The target is a bacterial RidA family protein: MTTRHMPDLGTLDYIPAAAMADLGFSSVVISDGLVFVSGVAPIQGPEFAIVGAGDLGSQCEYVLKVLAGSLESVGSSAREILDITVYLTGTTEIGSKYTEIAPQLAAFVGEDRPTATAVGVTSLFLPEQQIEIRAVAKVSQ

The starting antibody Fv, numbered sequentially along each chain: VH: DVQLQESGPSLVKPSQTLSLTCSVTGDTSNIIFWSWIRKFPGNRLEYMGYVFLDGRARYNPSLKSRISITRDTSKNQYYLDLNSVTTEDTATYYCANGYIVYWGQGTLVTVSA VL: DIVLTQSPATLSVTPGNSVSLSCRASQSVNHYLHWYQQKSHESPRLLIKAASILDSGIPSRFSGSGSGTDFTLSINSVETEDFGMYFCQQYFTTSLTFGGGTKLEIK

All structures and binding effects described here are predicted by computation, and none is measured.

What happens when heavy-chain Y99P is paired with light-chain Y32W? The result is expected to be a much weaker binder, so the starting design remains the template for the next step. Heavy-chain Y99 packs against target A18, A19 and P46 and hydrogen-bonds to the backbone of both alanines, while light-chain Y32 rests on target P16. The variant cannot be placed reliably. Proline lacks tyrosine's aromatic ring and hydroxyl, but the bulkier tryptophan may share the blame.

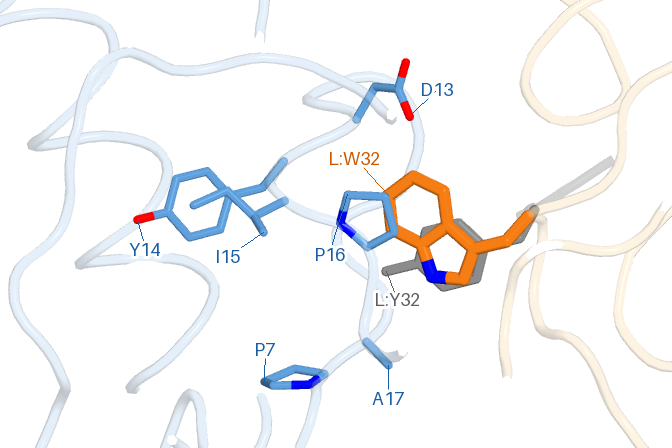
Light-chain Y32W near target I15, P16 and A17, with the old side chain gray, the new one orange and target residues blue. The close-ups each come from a single predicted structure, whose polar contacts are dashed; only those that persist from model to model count as bonds in the text.

What about heavy-chain I32L with light-chain Y32M? This is expected to be a stronger binder and becomes the template. Leucine keeps isoleucine's hydrophobic contacts with target F48 and F125, while methionine reaches target A17 as well as P16. Light-chain I53 now meets target T11, and light-chain F92 gains packing on target A17 and a backbone hydrogen bond with A18. The light chain seems to fit more closely, though neither substitution can be credited alone.

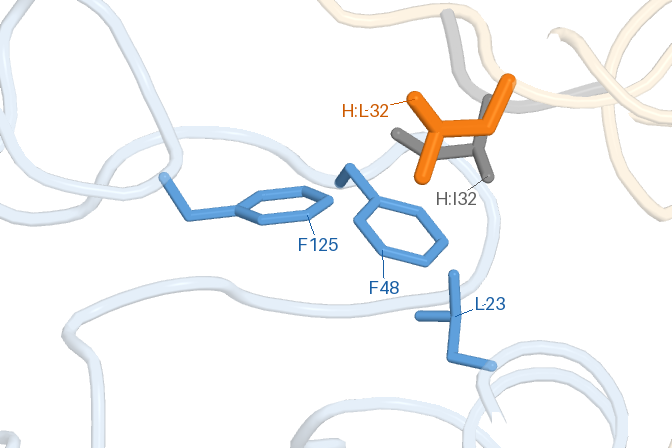
Heavy-chain I32L beside target L23, F48 and F125.

How does light-chain N30R fare? Predicted binding is about the same, and the template stays. Arginine keeps the packing on target D8 and adds a hydrogen bond to the M6 backbone. Heavy-chain S29 and Y99 pick up target P127 and F48, respectively, but heavy-chain Y50 stops packing on target D22. Added contacts need not yield a net gain.

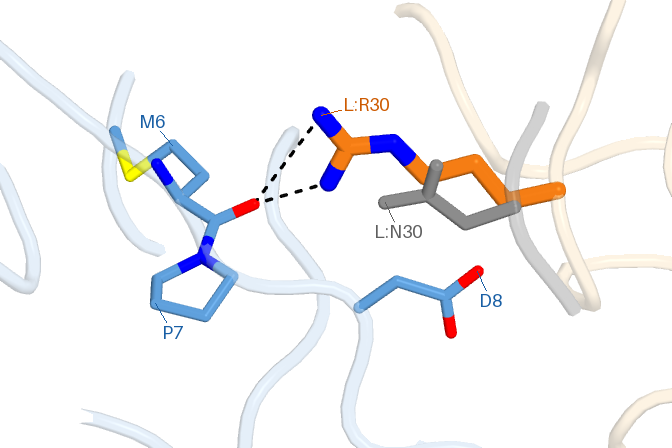
Light-chain N30R beside target M6, P7 and D8.

What does replacing two aspartates, through heavy-chain D54S and light-chain D55M, do? We expect a stronger binder, and both substitutions are kept. Neither aspartate has a steady target contact, nor does the serine, and methionine only grazes target E47. Nearby, target D13 trades its hydrogen bond with light-chain Y91 for packing and a salt bridge with light-chain K49, while heavy-chain Y99 gains target F48. Shedding negative charge plausibly suits this acidic surface.

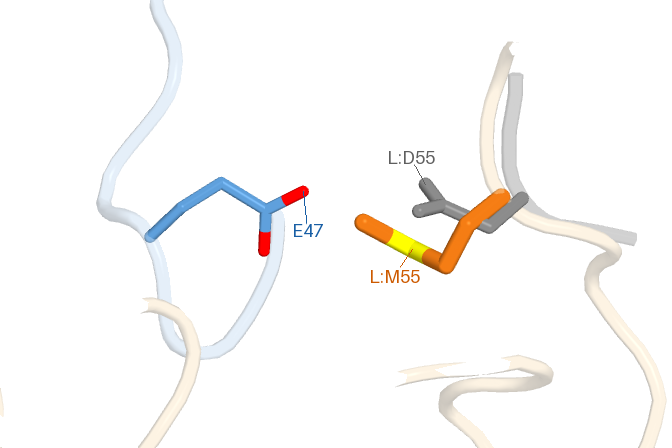
Light-chain D55M near target E47.

Suppose we combine heavy-chain Y99R with light-chain Y91N? A much weaker binder is expected, and the pair is dropped. In the template, heavy-chain Y99 lies against target A18, A19, P46 and F48 and hydrogen-bonds to D22, while light-chain Y91 contacts target P16 and P46. No dependable arrangement emerges for the variant. Charged or small polar side chains probably replace these rings poorly on so nonpolar a patch.

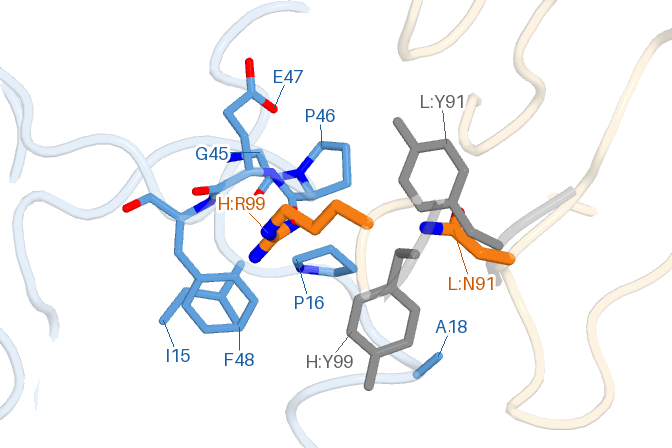
Heavy-chain Y99R and light-chain Y91N, overlaid on the template's pose, near target P16, A18, P46 and F48.

And heavy-chain Y99N on its own? It too is expected to be a much weaker binder and is discarded. Its placement is uncertain, but this step isolates the position. Asparagine can form hydrogen bonds, yet is probably too short to cover target A18, A19 and F48 while reaching D22.

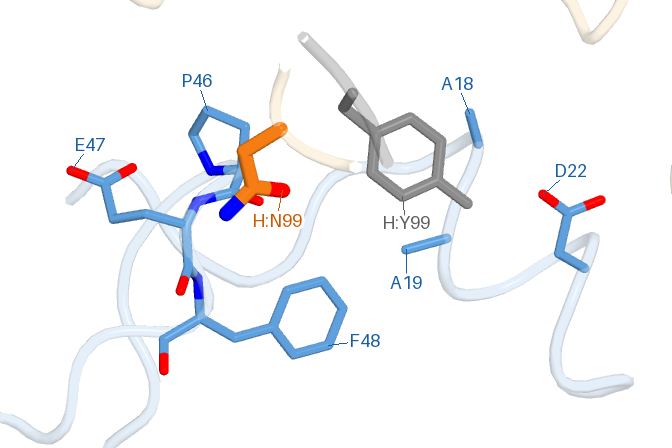
Heavy-chain Y99N, overlaid on the template's pose, near target A18, A19, D22 and F48.

What follows from light-chain H31S? The design is expected to be a much stronger binder and takes over as the template. Histidine hydrogen-bonds to target D8 and packs against D8 and G10, whereas serine keeps only the hydrogen bond. Perhaps the rigid ring fits awkwardly against this loop, but the contacts alone do not explain so large a gain.

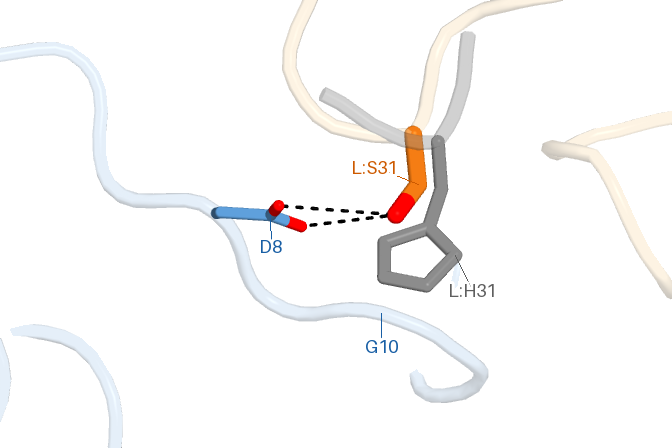
Light-chain H31S beside target D8 and G10.

Where does light-chain M32F/F92Y take us? It is expected to give a weaker binder, so the template holds. Phenylalanine contacts target P16 and A17, as methionine does. Tyrosine retains the packing on target A17 and the backbone bond with A18 but loses M6. Light-chain A50 also loses target D13. These losses may outweigh a new hydrogen bond from the light-chain S31 backbone to target D8.

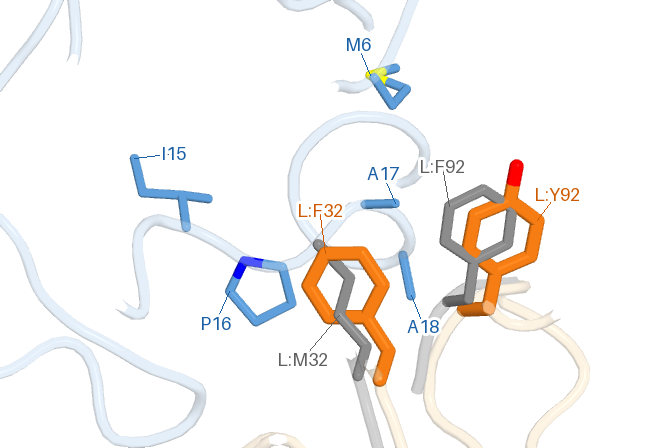
Light-chain M32F/F92Y near target M6, P16, A17 and A18.

How about heavy-chain R58L together with light-chain T94D? The expectation is a much weaker binder, and neither is kept. Heavy-chain R58 forms a salt bridge with target D22, and light-chain T94 sits against target A18, A21 and D22. The variant has no trustworthy pose, but removing a positive partner of D22 while placing a negative charge beside it is likely to be unfavorable.

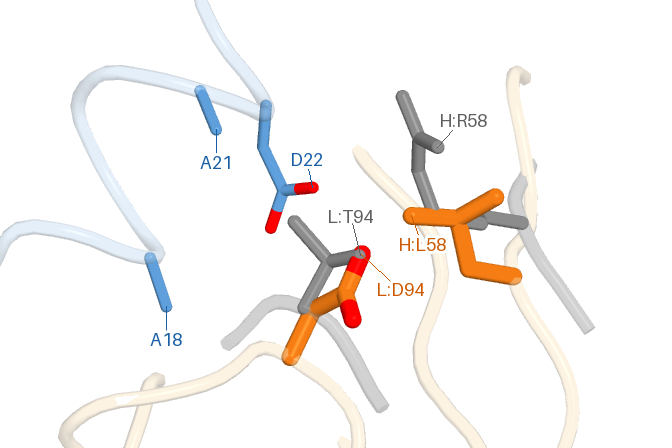
Light-chain T94D and heavy-chain R58L near target A18, A21 and D22.

What if heavy-chain S29Y/Y99A accompanies light-chain S52F? This combination is expected to be a much weaker binder and is set aside. Heavy-chain S29 has no lasting target contact, and light-chain S52 only brushes target T11. Where the new rings would sit is unresolved, as is the whole complex. Alanine cannot supply the broad packing of heavy-chain Y99 or its bond to target D22, a likely cause that this step does not isolate.

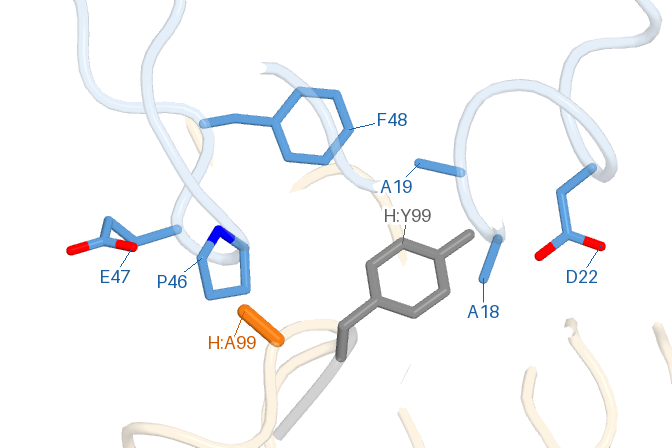
Heavy-chain Y99A, overlaid on the template's pose, near target A18, A19, D22 and F48.

What comes of light-chain H34M/S52M/Y91V? We expect a binder of similar strength, and the template is unchanged. Light-chain M34 takes over histidine's contact with target P46, and light-chain M52 settles against target T11. Valine keeps tyrosine's contact with target P16 and its backbone bond with A18, but gives up P46. Small gains and losses may cancel.

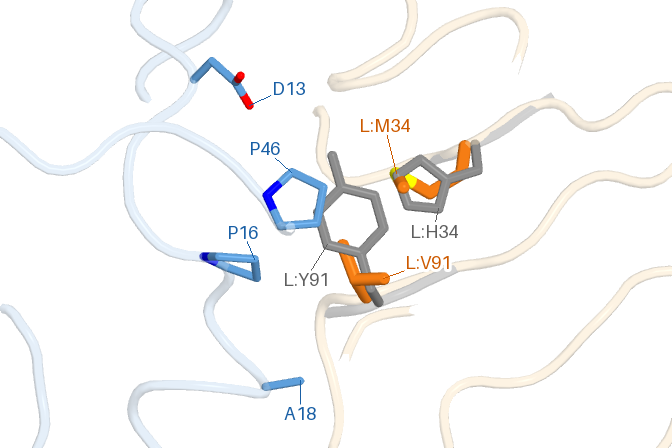
Light-chain H34M/Y91V near target P16, A18 and P46.

How does heavy-chain Y99N behave alongside light-chain F92G? Again a much weaker binder is expected, with no reliable placement, and the template stands. Besides removing the heavy-chain tyrosine, this step strips away the ring that lies on target M6 and A17. Glycine may also loosen the backbone that bonds to target A18, but Y99N is so damaging alone that glycine's share is unknown.

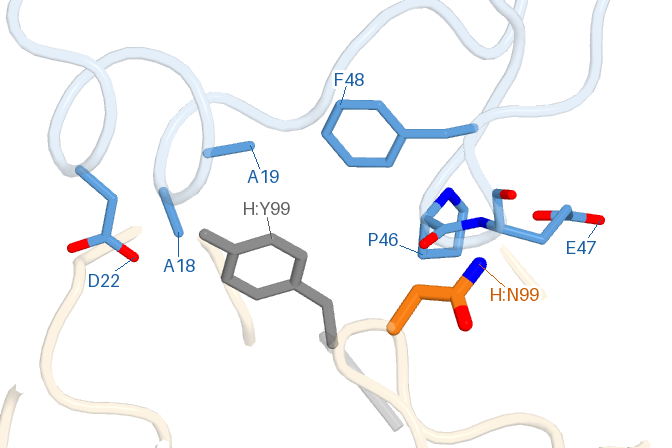
Heavy-chain Y99N, superimposed on the template's pose, beside target A18, A19, D22 and F48.

What happens with light-chain S31R/M32F/F92Y? This is expected to be a stronger binder and becomes the template. Where serine offers a hydrogen bond to target D8, arginine forms a salt bridge, packs against D8 and G10, and hydrogen-bonds to the G10 backbone. Both new rings reach target M6, and light-chain N30 gains a bond to the target P7 backbone, although light-chain A50 loses target D13. Since M32F/F92Y alone is predicted to weaken binding, arginine makes the difference in this setting, probably through its charge and flexible reach.

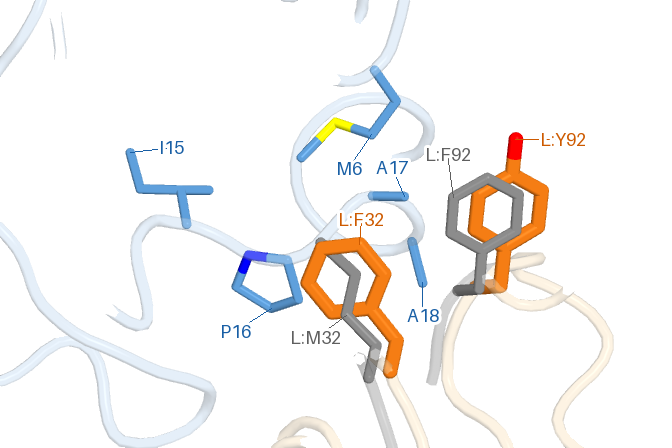
Light-chain M32F/F92Y beside target M6, P16, A17 and A18.

What does light-chain Y91L/T94V do? It is expected to make a much weaker binder and is not adopted. Leucine keeps target P16 and the backbone bond with A18 but loses P46, which heavy-chain Y99 picks up. Valine keeps target A21 and D22 but loses A18. Light-chain N30, R31 and F32 also lose their respective links to the target P7 backbone, G10 backbone and M6. An earlier combination tolerates light-chain Y91V, so leucine's shape or threonine's missing hydroxyl may matter more than the lost ring.

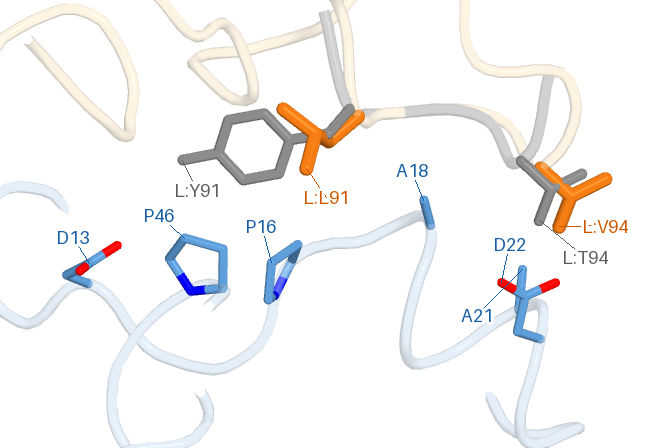
Light-chain Y91L/T94V near target P16, A18, A21, D22 and P46.

Suppose heavy-chain N30F comes with light-chain F32G? We expect a much weaker binder and retain the template. The new phenylalanine meets target F125 but forfeits asparagine's packing and backbone hydrogen bond at F48. Glycine abandons target M6, P16 and A17, and light-chain N30 loses target M6, P7 and D8. New contacts from heavy-chain Y99 to target A19 and P46 apparently cannot compensate.

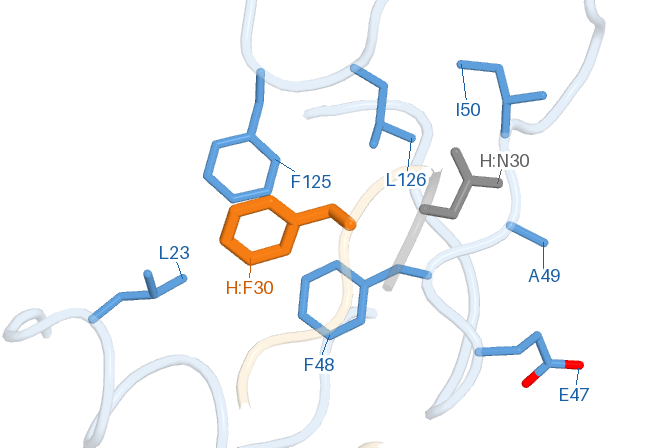
Heavy-chain N30F near target E47, F48, F125 and L126.

And what of light-chain F32D/I53P/Y92R? A much weaker binder is expected, so these substitutions are left out. Aspartate merely skims target A17, where phenylalanine covers M6, P16 and A17. Proline loses isoleucine's contacts with target T11 and D13. Arginine keeps target A17 but loses M6 and the backbone bond with A18. Light-chain N30 and R31 also lose their bonds to the target backbone, suggesting that this whole side of the interface loosens.

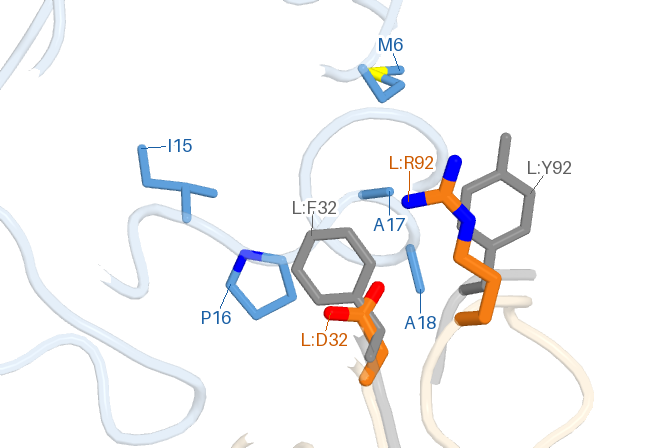
Light-chain F32D/Y92R near target M6, P16, A17 and A18.

The best design overall carries heavy-chain I32L/D54S and light-chain H31R/Y32F/D55M/F92Y. It is expected to be a much stronger binder than the start, and its interface is modelled with confidence.

Its sequence is: VH: DVQLQESGPSLVKPSQTLSLTCSVTGDTSNILFWSWIRKFPGNRLEYMGYVFLSGRARYNPSLKSRISITRDTSKNQYYLDLNSVTTEDTATYYCANGYIVYWGQGTLVTVSA VL: DIVLTQSPATLSVTPGNSVSLSCRASQSVNRFLHWYQQKSHESPRLLIKAASILMSGIPSRFSGSGSGTDFTLSINSVETEDFGMYFCQQYYTTSLTFGGGTKLEIK

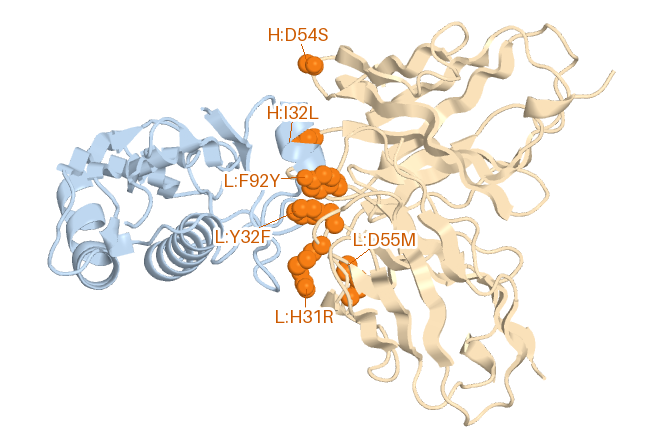
The final complex, with the target pale blue, the binder pale orange and side chains that differ from the start as orange spheres.

What, then, does this target want? The predictions favor tyrosine at heavy-chain 99, spanning target A18, A19, F48 and D22. They favor hydrophobic cover from heavy-chain L32 on target F48 and F125, and from light-chain 32, 91 and 92 around target M6, P16 and A17, with F32/Y92 succeeding only alongside light-chain R31. They also favor positive partners for the target's acids: light-chain R31 for D8, light-chain K49 for D13 and E47, and heavy-chain R58 for D22. Small polar residues appear to suit heavy-chain 30 and light-chain 94.

The clearest predicted liability is replacing heavy-chain Y99. On the less direct evidence of combined substitutions, the predictions also disfavor glycine or charged residues in place of the light-chain rings, and negative charge near the target's acidic side chains.